The target is GDP-mannose pyrophosphatase from Planctomycetota.

Target sequence: MDPSEDEELAWQGAHLHVNRRGAWEFVSRNSRRSAVGIVAVHEDLRVVLVEQFRPPVGRRLIELPAGLAGDIVGAENEDLIVAAKRELVEETGYVAAEWRLLVHGYSSPGLTDESITLFLAQGLERISQGGGVEGESIQIHEIPMDHILTWLRERKQSTDLKLLAALFAAREAIEQPRS

Starting minibinder sequence: KPNSIDLEGDYGLAYARYKNEDGELVALLAVVKKKDGKLKAISLKEIDVDPDDKDAPKSKSDKLKKYIEKYKNKKPDGVIEIDLEDLFEAIEEN

Backbone model:
Amino acid sequence: MDPSEDEELAWQGAHLHVNRRGAWEFVSRNSRRSAVGIVAVHEDLRVVLVEQFRPPVGRRLIELPAGLAGDIVGAENEDLIVAAKRELVEETGYVAAEWRLLVHGYSSPGLTDESITLFLAQGLERISQGGGVEGESIQIHEIPMDHILTWLRERKQSTDLKLLAALFAAREAIEQPRS
Amino acid sequence: KPNSIDLEGDYGLAYARYKNEDGELVALLAVVKKKDGKLKAISLKEIDVDPDDKDAPKSKSDKLKKYIEKYKNKKPDGVIEIDLEDLFEAIEEN
């Protein structure tokens, strides 16, 4: 099947549009930008998490540091890892000495064509306080990897499910020898 | 914690910090692009600083102030490409 031949525009917004492909309706970003997410882990296995308000669900969520690649004019073709490094510093104030690709996948393939690439970042060094750029309100939490689910349950707080998948992939990567 | 550059292929990040005329610590994050053998700053943003950073160089550079203002006034669809070497030199002027 050639998706471009069967696809039609159903609705156009300022940032998103709805497509129809056969009987399916789904959301696409107007730009060609994909998402990145970062599992940033200290040597003692605390994970750097962010908390922010998410208008589509009307709640504050616990998530990975994350953002869109190629959203800077003049650098639209930046490598995904450059975008990931930028988002980590901006949101959390951390840089990392070691980076590994964990997985590439789709956020919700029954609803949107959005993809996300997840990275593991280790060898963390704090170079700023984080909390996002001017005007953003991002709270940072640093929680032991093995305690995150219990911690979320105790807080009765919602999370982005990609966080859990990313933690699974990160744990596997951390336990794998690098020889 | 000196100025640093981290490249991946044709793109990367540069971090720099300095003390301004008022003694305030300012930290800058730039997206850089490799072009014709040179590094160009495509974006420049102020980020929050580590208040315990004692080693930041002082800078009174008028050129640095002009670079920062240029990026602040950039049109949404505009592109600014300043040589990264010139930016670092401006940060280090006394």

All structures and outcomes described here are computed predictions that have not been checked by experiment.

## Design 1: V31T

The V31T substitution boosts predicted affinity over the starting design. On the binder's third strand, Val31 rests against target Ile72, and threonine does the same. The new side chain has a similar branched shape with a hydroxyl in place of a methyl, but the unchanged contact does not explain the gain. This variant becomes the working design.

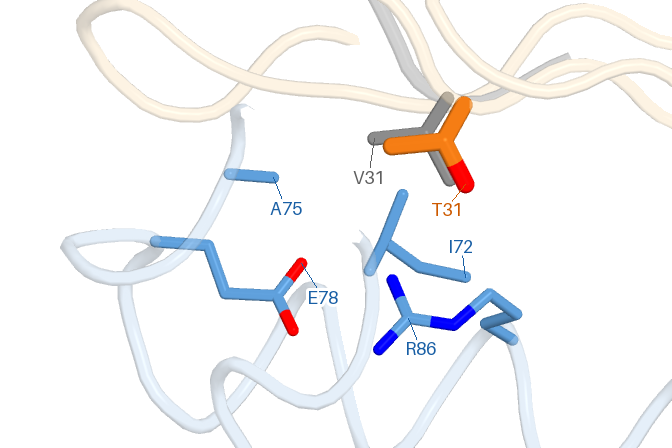
V31T with target Ile72, Ala75, Glu78 and Arg86, showing the old side chain in gray, the new one in orange and target residues in blue. The close-ups each come from a single predicted structure, whose polar contacts are dashed; some don't hold up in repeat predictions, and the text doesn't count them.

## Design 2: K1R/D6R/Y11V

The predicted binding outlook for K1R/D6R/Y11V is strongly negative. In the working design, binder Asp6 forms a salt bridge with target Lys85, binder Tyr11 lies against target Ala75, Asn77, Glu78 and Val82, and binder Lys1 has no stable contact. The variant cannot be placed reliably on the target. Charge reversal beside a lysine and loss of a broad aromatic ring are both plausible causes. None of the substitutions is kept.

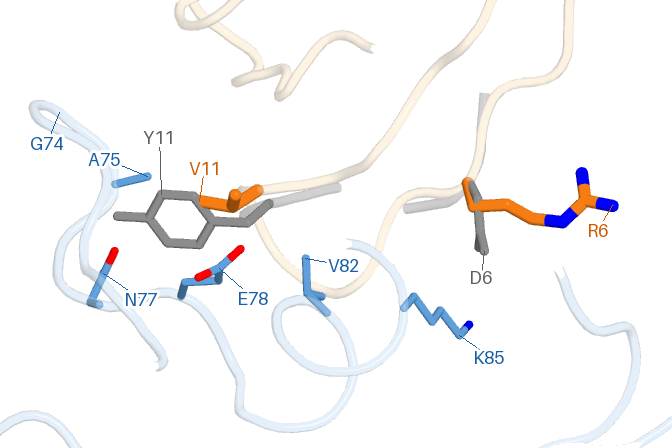
Y11V and D6R with target Ala75, Asn77, Glu78, Val82 and Lys85.

## Design 3: P76L

The P76L variant is predicted to bind far less strongly than the working design. Binder Pro76, in a loop, only grazes target Val73. Leucine finds no lasting contact, and binder Leu13 loses its packing against target Val82. Proline restricts the backbone, so its value here may lie in shaping the loop. Pro76 stays.

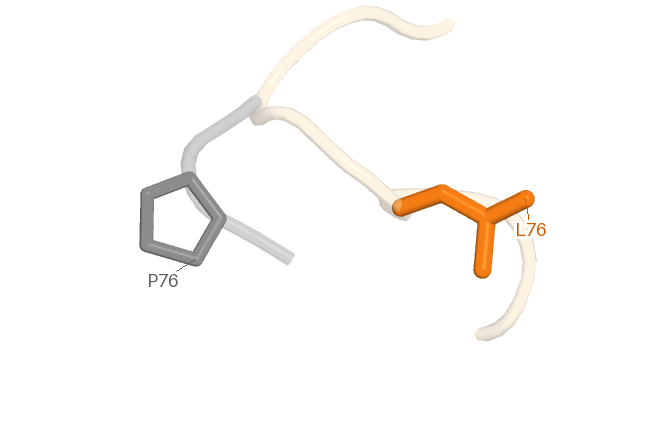
P76L, with the old binder laid onto the new pose.

## Design 4: I47A/D50N

The I47A/D50N pair compromises predicted affinity. Binder Ile47, on the fourth strand, packs against target Ser128, which the shorter alanine hardly reaches. At binder loop position 50, faint contacts shift from target Ile127 and Ser128 to Ser128 and Gln129. Binder Lys33 gains a hydrogen bond to the backbone of target Gly74, evidently without making up the difference. Neither substitution can be blamed alone, and the working design is unchanged.

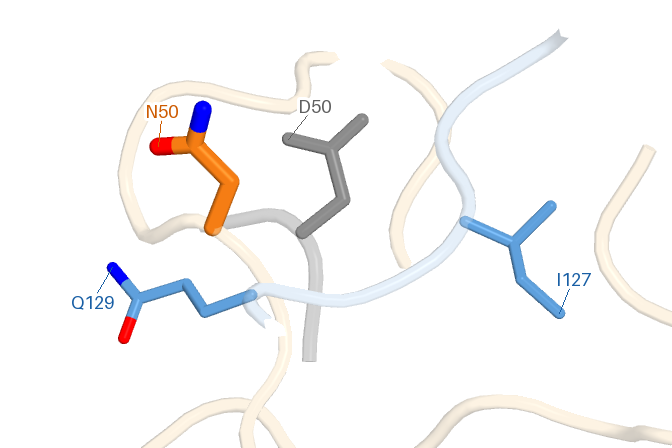
D50N with target Ile127 and Gln129.

## Design 5: E8W/L13Y/D48N

For E8W/L13Y/D48N, the computed binding outlook is very poor. Binder Glu8, although near the like charge of target Asp79, normally packs against target Ile81 and Val82 and pairs with Lys85. Binder Leu13 sits on the same target helix, while binder Asp48 meets target Ser128 and Gln129. No dependable pose emerges for the variant, so lost charge pairing and crowding by the two rings are only possible explanations. The set is dropped.

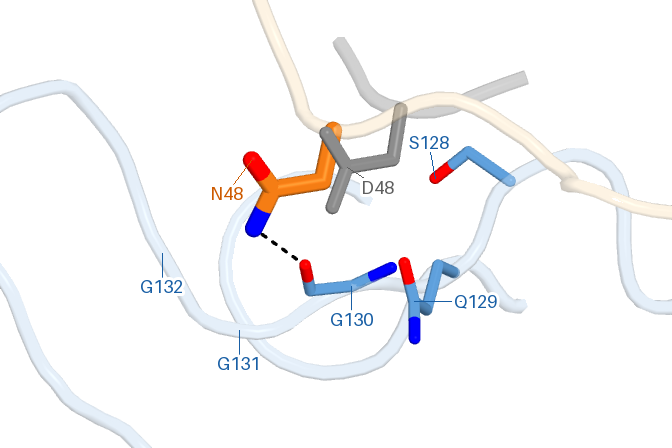
D48N with the target loop from Ser128 to Gly132.

## Design 6: Y11L

The Y11L variant is expected to bind much more weakly than the working design. On the binder's second strand, leucine retains contact with target Ala75 and Val82 but gives up Asn77 and Glu78. This single substitution suggests that hydrophobicity is not enough, and that tyrosine's long, flat, polar-tipped side chain better covers this partly polar loop. Tyr11 is retained.

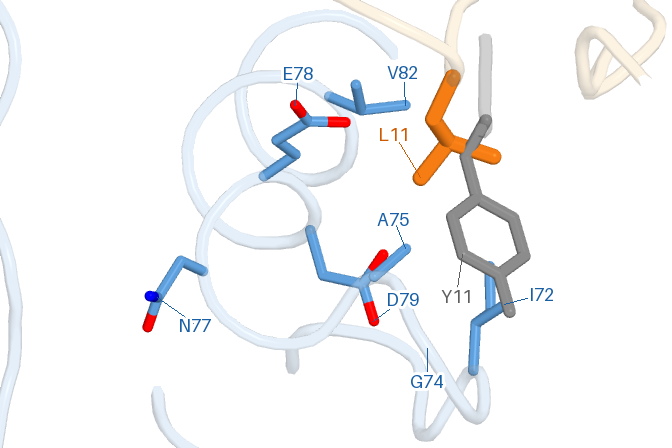
Y11L with target Ala75, Asn77, Glu78 and Val82.

## Design 7: V49G/D50N/D77S

The V49G/D50N/D77S combination raises predicted affinity. Binder Val49 and Asp50 only brush the target, whereas Gly49 makes a backbone-to-backbone hydrogen bond with target Gln129, and Asn50 bonds to the backbone of target Arg126 while packing along Arg126, Ile127 and Ser128. Binder Ser77, like the aspartate before it, just grazes target Val73. Elsewhere, binder Tyr15 gains contact with target Val95, and binder Tyr11 loses target Val82.

Glycine's backbone freedom may let the loop settle where asparagine can donate a hydrogen bond, which D50N does not do in design 4. The individual contributions are not separated, and all three substitutions enter the working design.

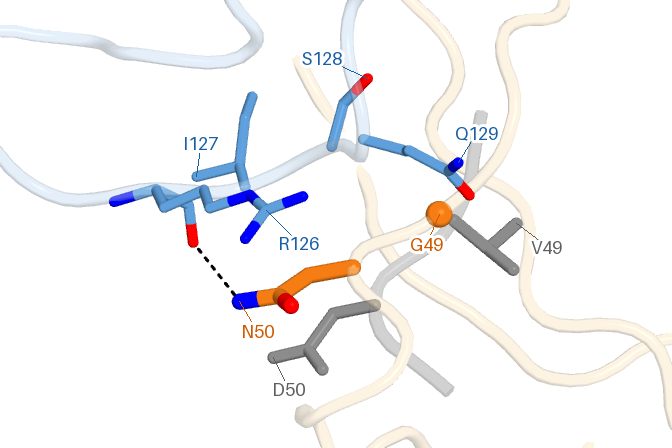
D50N and V49G with target Arg126, Ile127, Ser128 and Gln129.

## Design 8: G12W

The modelled binding outlook for G12W is sharply negative. Binder Gly12 lies between Tyr11 and Leu13, just within reach of target Val82. With tryptophan there, no reliable binding arrangement is found. The large indole probably has no room, either against the target helix or within the binder's own fold. Gly12 stays.

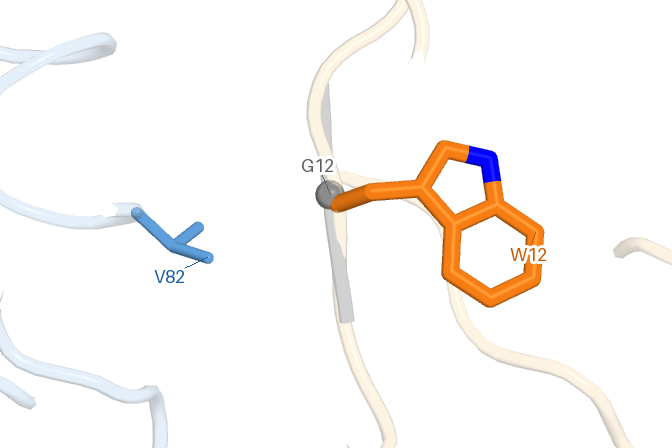
G12W with target Val82.

## Design 9: R17K/K33H/S43D

The R17K/K33H/S43D variant is predicted to bind about as strongly as the working design. Binder position 17 keeps a faint contact with target Ile127 and adds one with Glu125, position 33 still skims target Gly74, and position 43 still packs against target Ile72. A hydrogen bond that binder Thr31 makes to target Arg86 in the working design disappears. These sites seem tolerant, though opposing effects could cancel. The substitutions are not carried forward.

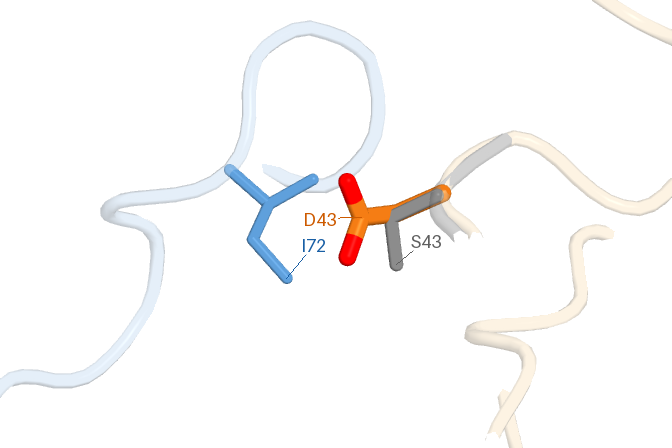
S43D with target Ile72.

## Design 10: G49L

The G49L substitution lowers predicted affinity. Leucine packs against target Ser128, but binder positions 48 and 49 both lose their backbone pairing with target Gln129. Binder Asn50 also loses its hydrogen bond to target Arg126 and its contact with Ile127. This supports the inference that a bulky side chain at position 49 keeps the loop from lying close to the target. Gly49 is retained.

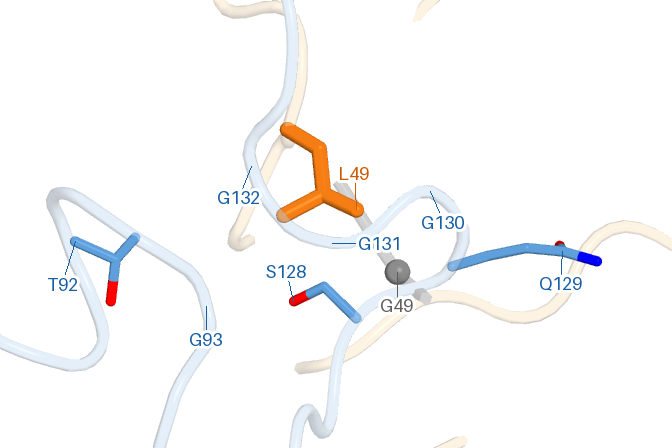
G49L with target Ser128, Gln129 and nearby residues, the old binder laid onto the new pose.

## Design 11: L13W/D48Y

For L13W/D48Y, the predicted binding outlook is strongly negative. Binder Leu13 fits against target Val82, Lys85 and Arg86, whereas tryptophan meets Lys85 and Val95. Binder Tyr48 preserves the backbone hydrogen bonds of Asp48 and adds packing against target Gln129, and binder Lys45 gains contact with target Val133.

However, binder Glu8 loses its salt bridge to target Lys85 and sits near the like-charged target Asp79, and binder Thr31 loses its bond to target Arg86. The indole may disturb the fit along the helix, although Tyr48 could contribute. Both are discarded.

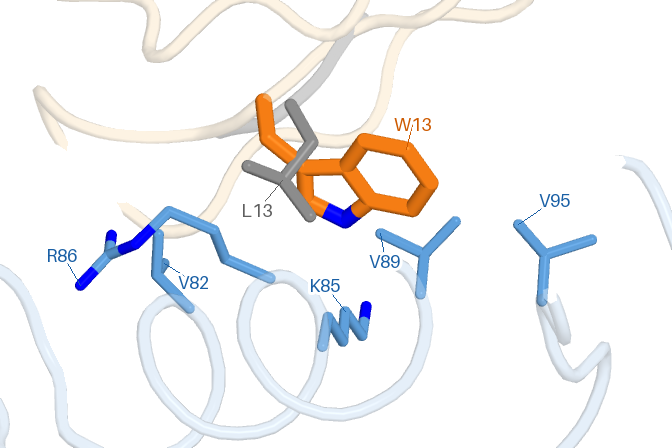
L13W with target Val82, Lys85, Arg86, Val89 and Val95.

## Design 12: R17F/K45N/P51Q

The R17F/K45N/P51Q variant is expected to bind far less strongly than the working design. Binder Phe17 packs more fully against target Ile127 than arginine does, and binder Tyr11 regains target Val82. Against this, binder Asn45 offers target Glu90 a hydrogen bond in place of lysine's salt bridge, and binder Gln51 lacks proline's contact with target Gln129. Binder Thr31 loses its bond to target Arg86, and binder Asn50 its packing against target Ile127. Weaker charge pairing or a looser loop might be responsible, and the set is not kept.

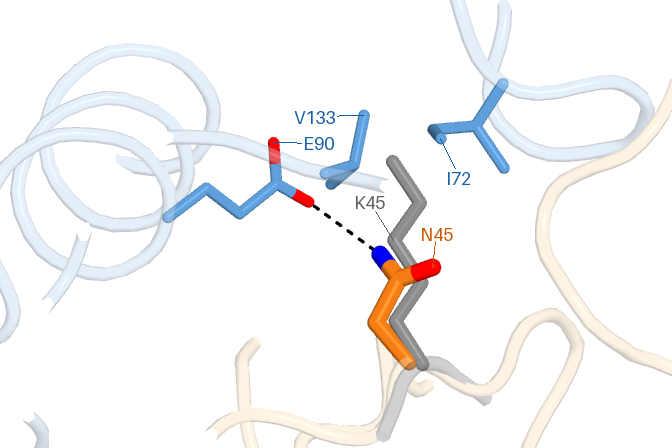
K45N with target Ile72, Glu90 and Val133.

## Design 13: I47A/G78E

The I47A/G78E pair improves predicted affinity. Local contacts say little about why: binder Ala47 gives up most of isoleucine's contact with target Ser128, and binder Glu78, like glycine, scarcely reaches target Val73.

The gains lie elsewhere. Binder Arg17 forms a salt bridge with target Glu125, and binder Tyr11 and Ile42 pick up target Val82 and Ile72, respectively. Meanwhile, binder Thr31 and Asp48 lose hydrogen bonds to target Arg86 and Ser128. The binder may be seating itself a little differently. Since I47A also appears in the poorer design 4, its partner substitution or the surrounding sequence seems to matter. Both substitutions join the working design.

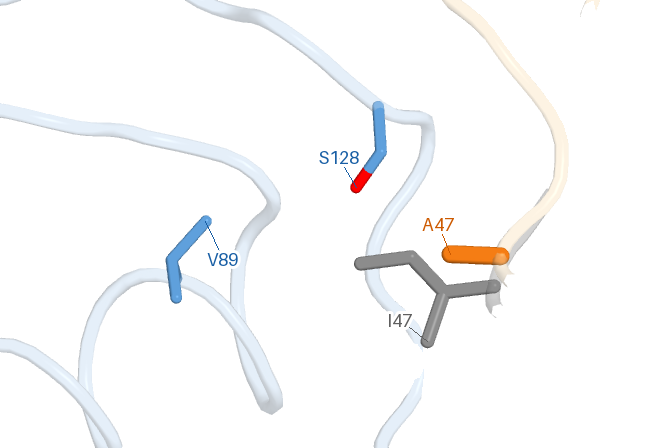
I47A with target Val89 and Ser128.

## Design 14: Y11R/G49H

The computed binding outlook for Y11R/G49H is very unfavorable. Binder Arg11 replaces tyrosine's broad packing with glancing contacts to target Ile72, Asp79 and Val82. Binder His49 loses glycine's hydrogen bond to target Gln129, and binder Ile42 comes away from target Gly74. A positive charge apparently does not stand in for the ring, despite acidic target residues nearby. Designs 6 and 10 suggest that both positions could contribute, and neither substitution is kept.

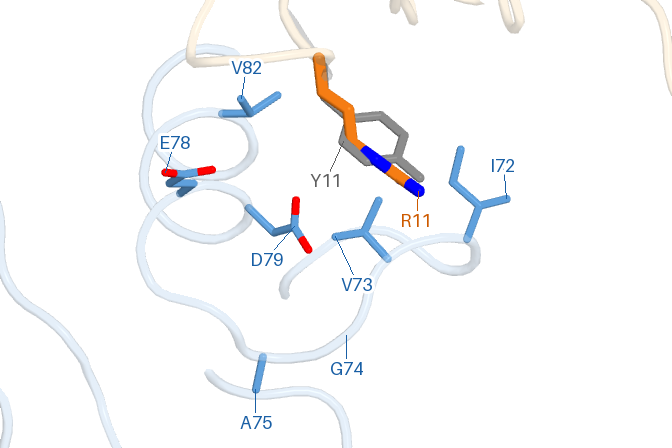
Y11R with target Ile72, Ala75, Glu78, Asp79 and Val82.

## Design 15: S43F/N50D

The S43F/N50D variant is predicted to bind less strongly than the working design. Binder Phe43 rests against target Ile72, as serine already does. Binder Asp50 packs against target Arg126 but loses the hydrogen bond to its backbone and the contact with target Ile127. Unlike asparagine's amide, a charged carboxylate cannot donate to a backbone carbonyl. That may explain the decline, though a cost from phenylalanine is not excluded. The working design stands.

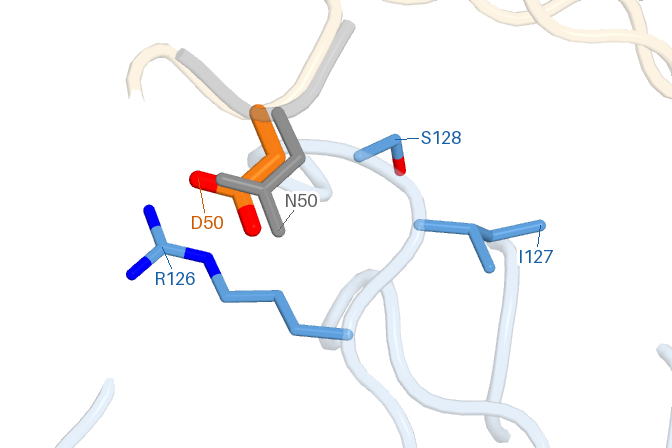
N50D with target Arg126, Ile127 and Ser128.

## Design 16: K66E/S77D

The K66E/S77D pair leaves predicted affinity about the same. Position 66, on the binder's helix, has no stable target contact with either charge, and binder position 77 remains at the fringe of target Val73. Restoring Asp77 with little effect suggests that the gain in design 7 comes mainly from positions 49 and 50. The pair is not adopted.

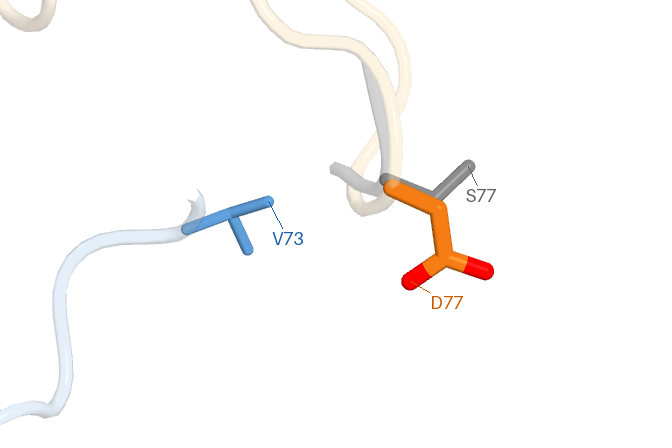
S77D with target Val73.

## What the predictions favor

The best overall is design 13, which carries V31T/I47A/V49G/D50N/D77S/G78E. It has a confidently modelled interface and is predicted to bind far better than the starting design.

Final sequence: KPNSIDLEGDYGLAYARYKNEDGELVALLATVKKKDGKLKAISLKEADGNPDDKDAPKSKSDKLKKYIEKYKNKKPSEVIEIDLEDLFEAIEEN

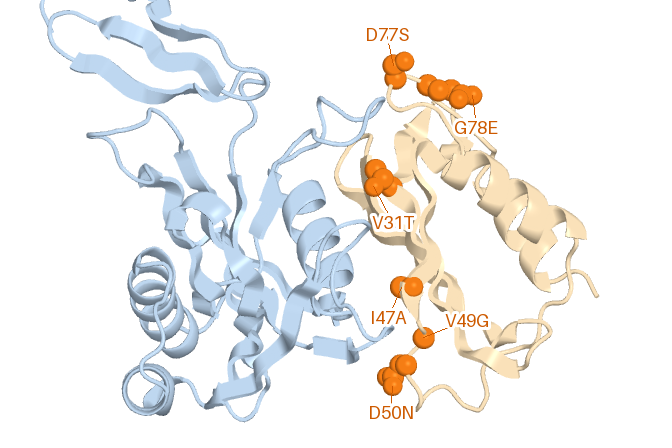
The whole final complex, with the target in pale blue, the binder in pale orange and side chains that differ from the start as orange spheres.

Along the target helix from Ile81 to Glu90, the predictions favor acidic side chains at binder positions 6 and 8, both pairing with target Lys85, and medium-sized hydrophobic ones, Leu13 and Leu29, for packing. Single substitutions give the clearest support to the binder's aromatic Tyr11, which spans the helix and the preceding target loop, and to the tiny Gly12 beside it.

From target Glu125 to Gln129, they favor a close approach with hydrogen bonds involving the backbone. Binder Asp48 and a flexible Gly49 bond to target Gln129, and the amide of binder Asn50 to target Arg126. Binder Arg17 supplies a positive charge for target Glu125, while binder Tyr15 covers target Val95 and Ile127.

At the target loop from Ile72 to Gly74, binder Ile42, Ser43 and Val79 provide packing. Threonine is preferred to valine at binder position 31, and Pro76 is worth keeping despite making little contact.

The predictions argue against replacing the ring of binder Tyr11 or adding bulk at positions 12 and 49. With less certainty, because the evidence comes from combined substitutions, they also disfavor large aromatics at binder position 13, removing the acids at 6 and 8, an acid at 50, and replacing Lys45 and Pro51.